Substitutions in a minibinder against a fungal-type protein kinase domain-containing protein

The binder covered a surface made up of a strand, neighbouring loops and short stretches of helix, where two tryptophans lay among small nonpolar side chains and accessible backbone groups. The target was a fungal-type protein kinase domain-containing protein from Agaricomycetes incertae sedis, possibly a single domain of it. All structures and outcomes described here were predicted by computation, and none was tested experimentally.

Target sequence: MHPPLTPNAIYAALYWRTDGKYHWALIVTDSSVSGKKLHATNLEDPTTWRYASDDFDVSAEWKPLVILAQIGVASEGTSSVDDILRMIPMATPACDSPHPFTCRIWFREAVRVLIAQGMVTCRSVDALEKELTLLADDNGNSVALGRPWKLHSDVDSVS

Starting binder, 93 residues: SEEEDKRIIREVLKKFGVEVKKEGPDLRAIMEEEQFLKVLREIAKKFGLEVPPGLNVSEVIKIVIKRFGDGRLILIPAKDDNGETRYVIVLAV

Predicted structure:
């Protein structure tokens, strides 16, 4: 059993993927167990990325989730964050050029937007990405074999 | 459909005698490389994917995952307690 989530918080969620990369999403909580999963996804069509806002419930969580890592605060609630993040274009921002657009590139821009909104305090998106990747790498094999995902409340890059 | 894809994959796993665990909406199966390749080739056949003979695990994985979107069919190499590689299939709904 994992500790309860902090309500009105922003978590980075990294899910296992086949090619050794992760799927990157943001979970914005409205209770200790629920919220919204906000991400760019190509689940319906591998050639097309779209913004998705899905209901999240930790009790129904998809098994390939590797980590949840608390990175911010959503004092104005899930709808406020959703309204902000849905405006992000499904295209690589100039500062991430020439990387192809993916859920990870979307996540990087989402963090920048949340920093500008005061919801995340982070000096380096690169450092955050590296830290989250290492945290996920540390638990990925266990999750593949059926062990639970891991909760991180003390992410260095956002403190 | 997603449900039809799931049914087909379950049937393939059953055909090869692979134990399948259902934990919530997810299907998960763990197997050795030889069995994993046989399963993937049969999945490819059922979904109309051309897989040349003689391809290694990585090459077959790349062909199969193109049919499915991000996170729907997840194919994971993992090390067991003895350090041996096992291959995990996760089908998320």
């Amino acid at each position: 059993m994992h500790p309860p989530l902090t309500p009105n918080a922003i978590y980075a969620a990294l899910y296992w993927r086949t090619d050794g990369k992760y799927h990157w999403a943001l979970i914005v909580t409205d209770s200790s167990v629920s919220g919204k999963k906000l991400h760019a996804t190509n689940l319906e069509d591998p050639t097309t990325w779209r913004y998705a806002s899905d209901d999240f419930d930790v009790s129904a969580e998809w098994k390939p989730l590797v980590i949840l890592a608390q990175i911010g605060v959503a004092s104005e609630g899930t709808s406020s964050v959703d309204d902000i993040l849905r405006m992000i274009p499904m295209a690589t921002p100039a500062c991430d050029s020439p990387h192809p657009f993916t859920c990870r590139i979307w996540f990087r821009e989402a963090v920048r937007v949340l920093i500008a909104q005061g919801m995340v305090t982070c000096r380096s998106v690169d450092a955050l990405e590296k830290e989250l990747t290492l945290l996920a790498d540390d638990n990925g094999n266990s999750v593949a074999l059926g062990r639970p995902w891991k909760l991180h409340s003390d992410v260095d890059s956002v403190s | 459909s997603e449900e039809e894809d799931k049914r087909i994959i379950r049937e393939v796993l059953k055909k090869f005698g692979v134990e399948v665990k259902k934990e919530g909406p997810d299907l998960r199966a763990i197997m050795e490389e030889e069995q994993f390749l046989k399963v993937l080739r049969e999945i490819a056949k059922k979904f109309g994917l051309e897989v040349p003979p003689g391809l290694n695990v990585s090459e077959v994985i790349k062909i199969v995952i193109k049919r499915f979107g991000d996170g729907r069919l997840i194919l994971i190499p993992a090390k067991d307690d003895n350090g041996e590689t096992r291959y995990v299939i996760v089908l998320a709904v």

In the starting model, binder Leu75 and Lys79 made backbone hydrogen bonds to target Thr18 and Asn141, respectively. Between them, binder Ile76 lay against target Trp16 and Ala144. Every substitution was made in the binder, and each mutant was compared with the reference, meaning the best design up to that point.

Asparagine in place of Gly69, together with lysine in place of Ala92, was strongly disfavored by the calculation. The loop glycine had only grazed target Asn42, while the alanine, on the fourth strand, had rested on target Trp62. The mutant could not be placed reliably, so its contacts offered no explanation, and the starting design remained the reference.

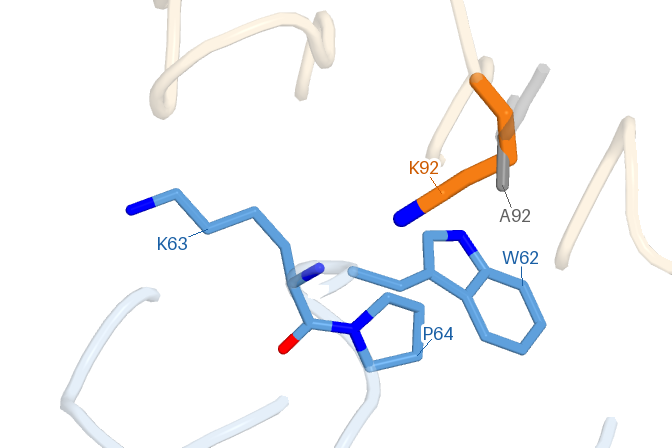
Lysine (orange) in place of Ala92 (gray), overlaid on the reference pose near target Trp62, Lys63 and Pro64 (blue). In every panel, a dashed line is a polar contact in that particular model; the discussion ignores those that don't recur across predictions.

Tyrosine in place of Arg72 was predicted to improve binding greatly, and this mutant became the reference. The loop arginine had brushed target Leu43, and the tyrosine touched target Trp62 just as lightly. Elsewhere, binder Pro25 gained contact with target Ala60, and binder Asp70 gained a hydrogen bond to the backbone of target Thr18. The benefit may therefore have come indirectly, through better seating of the binder.

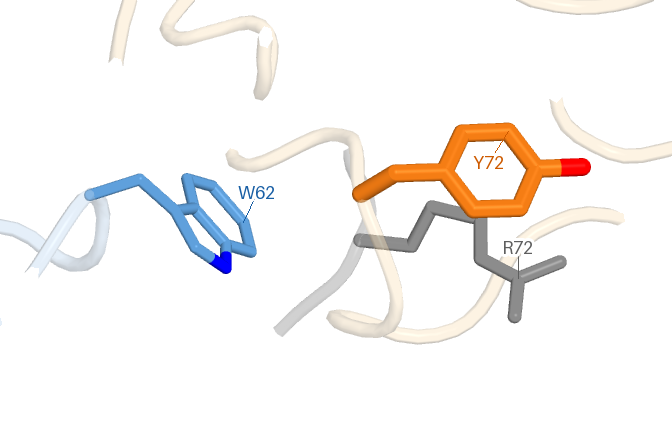
Tyrosine in place of Arg72 near target Trp62, with the earlier binder overlaid on the new pose.

Alanine in place of Asp70 and isoleucine in place of Ala78 were together predicted to be very harmful. The loop aspartate had formed a salt bridge with target Arg17 and hydrogen bonds with Thr18, and binder Ala78, on the third strand, had met target Leu145. No dependable complex emerged. Either the missing carboxylate or the added bulk could have been responsible.

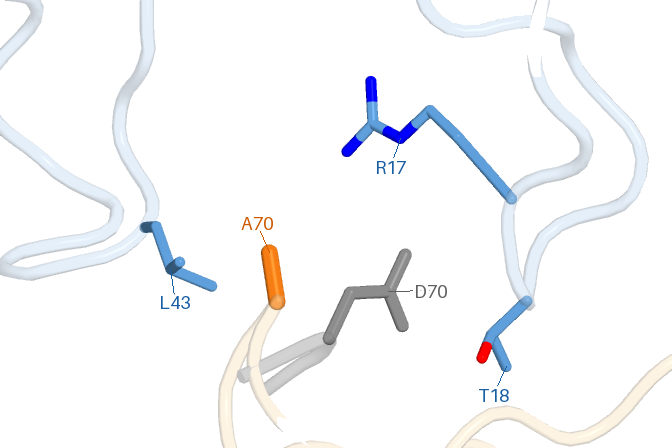
Alanine in place of Asp70, overlaid on the reference pose near target Arg17, Thr18 and Leu43.

Leucine in place of Val90 was predicted to impair binding. This fourth-strand valine had touched both Trp62 and Pro64 of the target, whereas leucine kept only Pro64. New contacts from binder Arg28 to target Gly146 and from binder Asp70 to target Lys63 did not compensate. The shorter, beta-branched valine probably fitted this spot better.

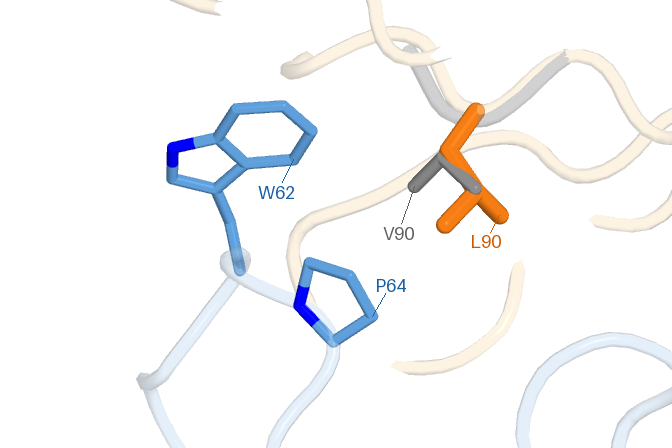
Leucine in place of Val90, with target Trp62 and Pro64.

Asparagine in place of Gly69 and lysine in place of Ala92, now combined with Tyr72, were favored by the calculation, and both were carried forward. Glycine had made no steady contact, but asparagine hydrogen-bonded to the backbone of target Asn42 and Leu43. Lysine lay on target Trp62, as alanine had. The amide's new bonds were a plausible source of the gain, although neither substitution was tested alone. Since the same pair had fared badly alongside Arg72, its effect evidently depended on the surrounding sequence.

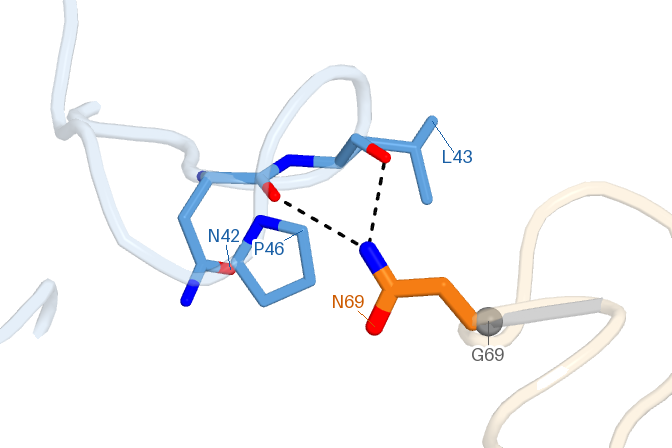
Asparagine in place of Gly69, with target Asn42, Leu43 and Pro46.

Serine in place of Ile61, with arginine in place of Ile76, was predicted to impair binding severely. Binder Ile61, in the third helix, had scarcely reached target Thr18, while Ile76 had nestled among target Trp16, Pro64 and Ala144. The mutant's position was uncertain. A charge would be expected to suit that nonpolar patch poorly, but serine might also have weakened the helix.

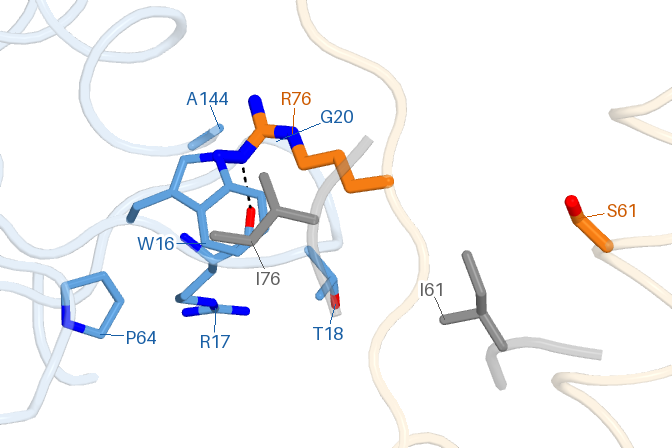
Arginine in place of Ile76 and serine in place of Ile61, with target Trp16, Thr18, Pro64 and Ala144.

Phenylalanine in place of Arg28 was heavily disfavored. From the second strand, the arginine had hydrogen-bonded to the backbone of target Val143 and Ala144. A phenyl ring cannot donate such bonds, which may explain why no convincing binding mode was found.

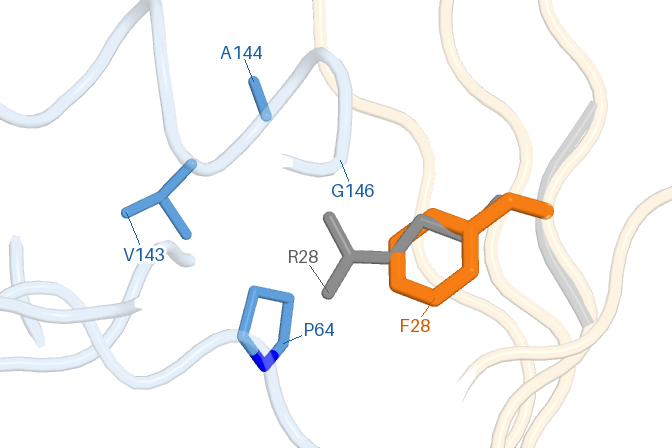
Phenylalanine in place of Arg28, overlaid on the reference pose near target Pro64, Val143, Ala144 and Gly146.

Lysine in place of Pro25 was predicted to be harmless, but it brought no clear gain and was not kept. The loop proline had contacted target Ala60, Glu61 and Trp62. Lysine retained Ala60 and Trp62, and binder Val88 lost touch with target Ala144, apparently at little cost.

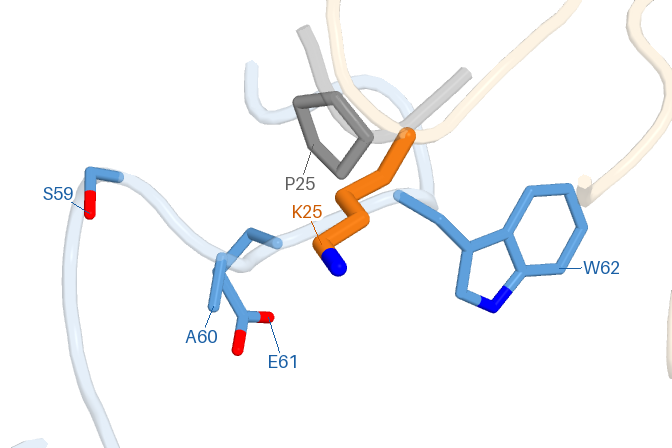
Lysine in place of Pro25, with target Ser59, Ala60, Glu61 and Trp62.

With asparagine in place of Leu75 and phenylalanine in place of Val90, binding was predicted to be greatly impaired. The leucine had made a backbone hydrogen bond to target Thr18, and the valine had bridged target Trp62 and Pro64. The complex was now poorly defined. Crowding at position 90 would agree with the earlier leucine mutant, though the polar residue at 75 could also have contributed.

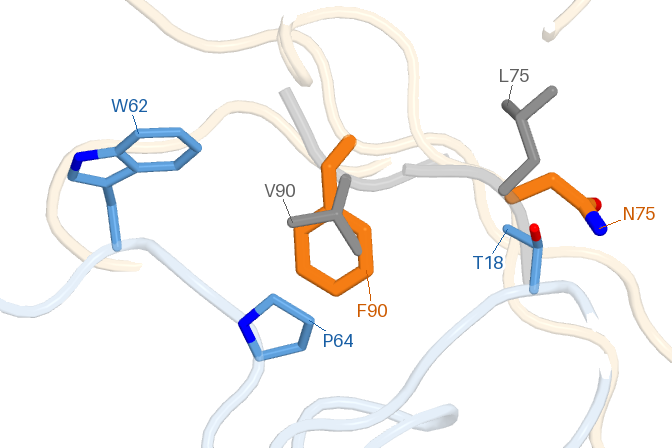
Phenylalanine in place of Val90 and asparagine in place of Leu75, with target Thr18, Trp62 and Pro64.

Threonine in place of Arg28, paired with leucine in place of Asn69, was strongly disfavored by the calculation. Both original residues had hydrogen-bonded to target backbone, the arginine at Val143 and Ala144 and the asparagine at Asn42 and Leu43. The mutant had no reliable placement. Threonine was probably too short to reach, and leucine has no side-chain donor, but their effects could not be separated.

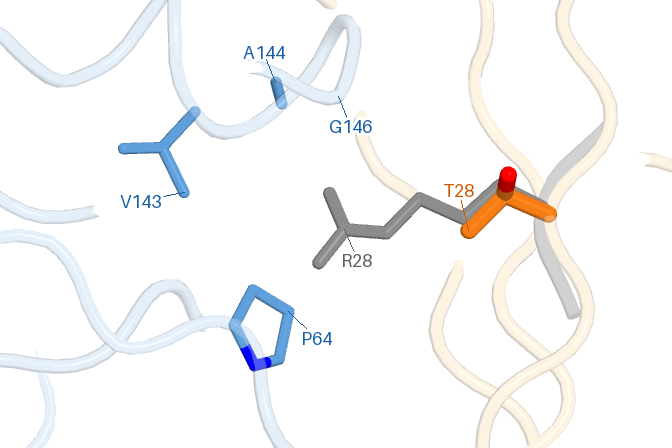
Threonine in place of Arg28, overlaid on the reference pose near target Pro64, Val143, Ala144 and Gly146.

Glutamine in place of Ile74 was predicted to be very harmful. The isoleucine, on the third strand, had pressed against target Trp62 and Pro64, and without it the model did not settle on a complex. A flexible polar side chain was presumably a poor partner for those rings.

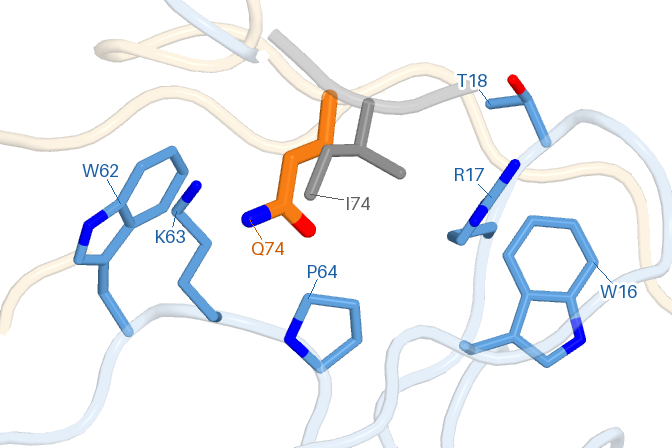
Glutamine in place of Ile74, with target Trp16 to Thr18 and Trp62 to Pro64.

Glutamate in place of Asp70 and leucine in place of Ile74 were sharply disfavored as a pair. The aspartate had hydrogen-bonded to target Thr18, and the isoleucine had covered target Trp62 and Pro64; the mutant's contacts could not be trusted. Both substitutions preserved chemical character, suggesting that length or branching mattered at one or both positions.

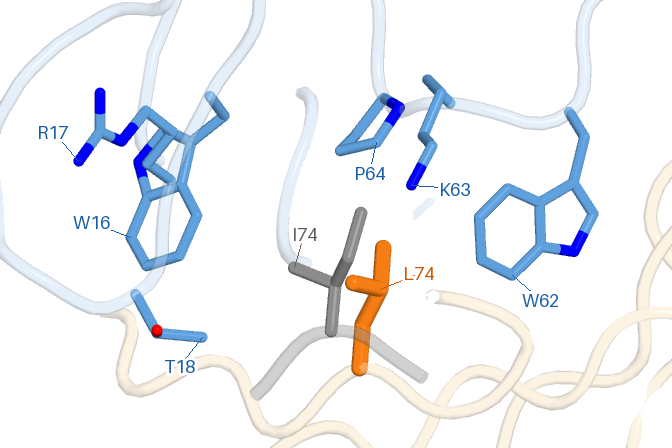
Leucine in place of Ile74, with target Trp16 to Thr18 and Trp62 to Pro64.

Glutamate in place of Arg86 was predicted to impair binding severely. This fourth-strand arginine had only skimmed target Leu145, yet the mutant lacked a credible docked structure. So light a contact did not explain the result, and the charge reversal may have acted more widely.

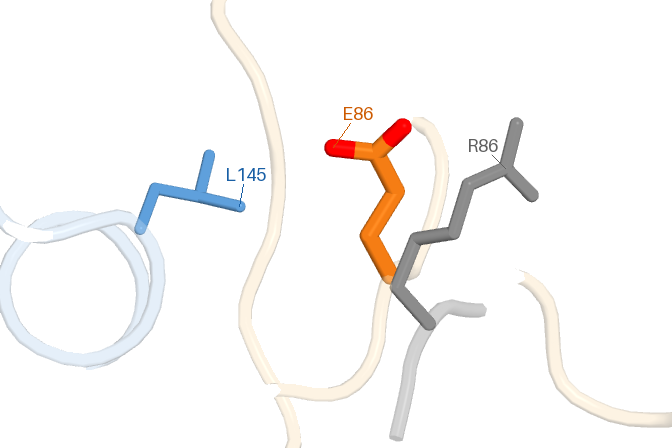
Glutamate in place of Arg86, with target Leu145.

Isoleucine in place of Pro25 left predicted binding essentially unchanged, and proline was retained. Isoleucine met the same target residues, Ala60, Glu61 and Trp62. Together with the lysine mutant, this suggested a tolerant loop position.

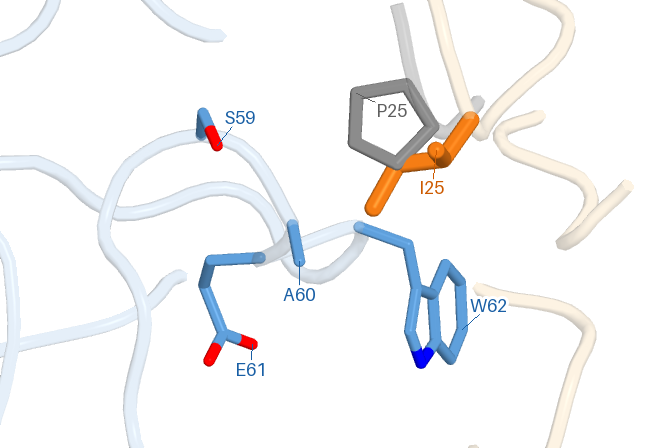
Isoleucine in place of Pro25, with target Ser59, Ala60, Glu61 and Trp62.

Valine in place of both Ile65 and Pro77 was predicted to be highly harmful. Binder Ile65, in the third helix, had leaned on target Thr18, and Pro77, in the third strand, had just reached target Trp16. No well-defined complex resulted. A shortened side chain or the loss of proline's backbone constraint could each have been the cause.

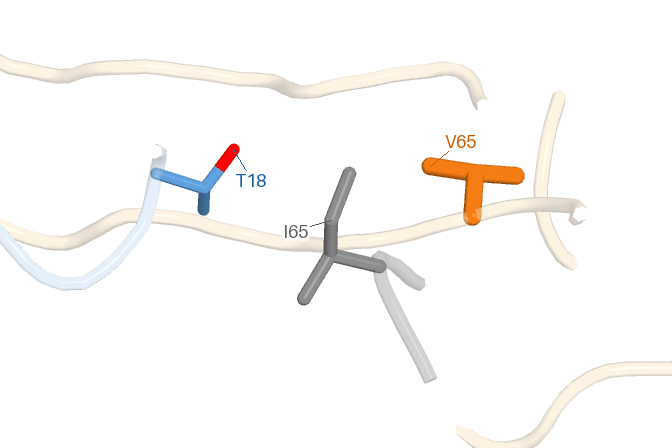
Valine in place of Ile65, overlaid on the reference pose near target Thr18.

Arginine in place of Asp26 was predicted to be helpful and entered the reference. The second-strand aspartate had simply rested against target Trp62. Arginine kept that contact and added hydrogen bonds to the backbone of target Glu61 and Trp62, probably because its long side chain brought donors within reach of the carbonyls. Binder Arg28 and Asp70 also gained packing against target Gly146 and Thr18, respectively, while binder Ile76 lost contact with target Pro64.

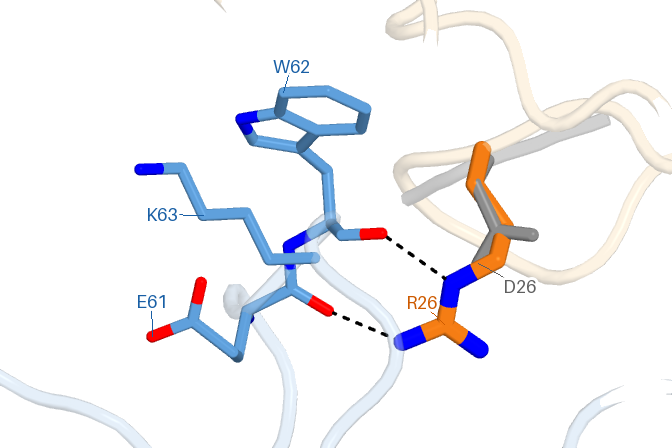
Arginine in place of Asp26, with target Glu61, Trp62 and Lys63.

Phenylalanine in place of Lys92 was strongly disfavored by the calculation. The ring kept the lysine's contact with target Trp62 and also reached Lys63. However, binder Pro25 parted from target Ala60 and Glu61, and binder Arg26 lost its hydrogen bond to target Glu61. The rigid ring may have made room for itself at its neighbours' expense.

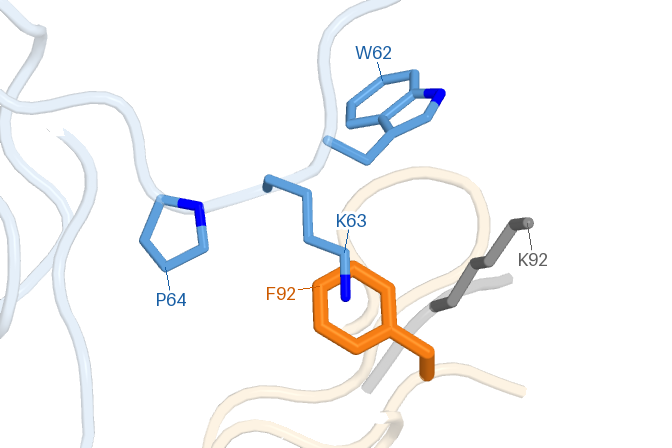
Phenylalanine in place of Lys92, with target Trp62, Lys63 and Pro64.

The best design carried arginine in place of Asp26, asparagine in place of Gly69, tyrosine in place of Arg72 and lysine in place of Ala92. The calculation favored it over the start by a wide margin and modelled its interface with confidence.

Final sequence: SEEEDKRIIREVLKKFGVEVKKEGPRLRAIMEEEQFLKVLREIAKKFGLEVPPGLNVSEVIKIVIKRFNDGYLILIPAKDDNGETRYVIVLKV

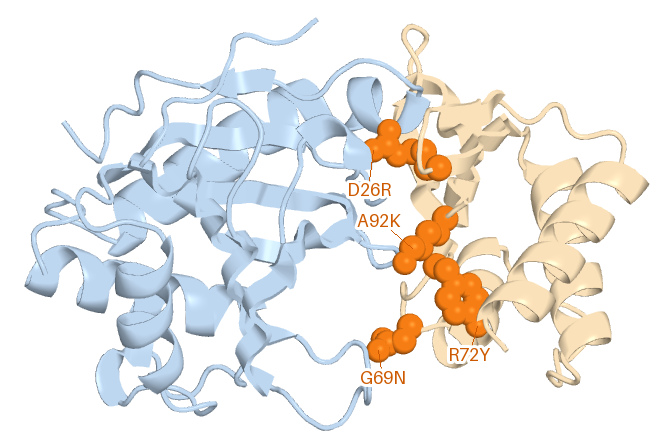
The whole final complex, with the target pale blue, the binder pale orange and the side chains that differ from the start as orange spheres.

Overall, the predictions favored a closely fitted nonpolar centre, with binder Ile74 and Val90 against the target's Trp62 and Pro64 region and binder Ile76 against target Trp16 and Ala144. Backbone hydrogen bonds from binder Leu75 and Lys79 accompanied this packing. Around it, they favored side chains able to hydrogen-bond to target backbone: arginine at 26 for Glu61 and Trp62, arginine at 28 for Val143 and Ala144, asparagine at 69 for Asn42 and Leu43, and aspartate at 70 for Thr18. The evidence for binder positions 69, 70 and 76 came only from paired substitutions. Tyrosine at 72 and arginine at 86 were preferred despite modest direct contact, lysine suited position 92, and position 25 tolerated both replacements tried. The predictions argued against a polar residue at 74, side chains larger than valine at 90, phenylalanine at 28 or 92, and a negative charge at 86.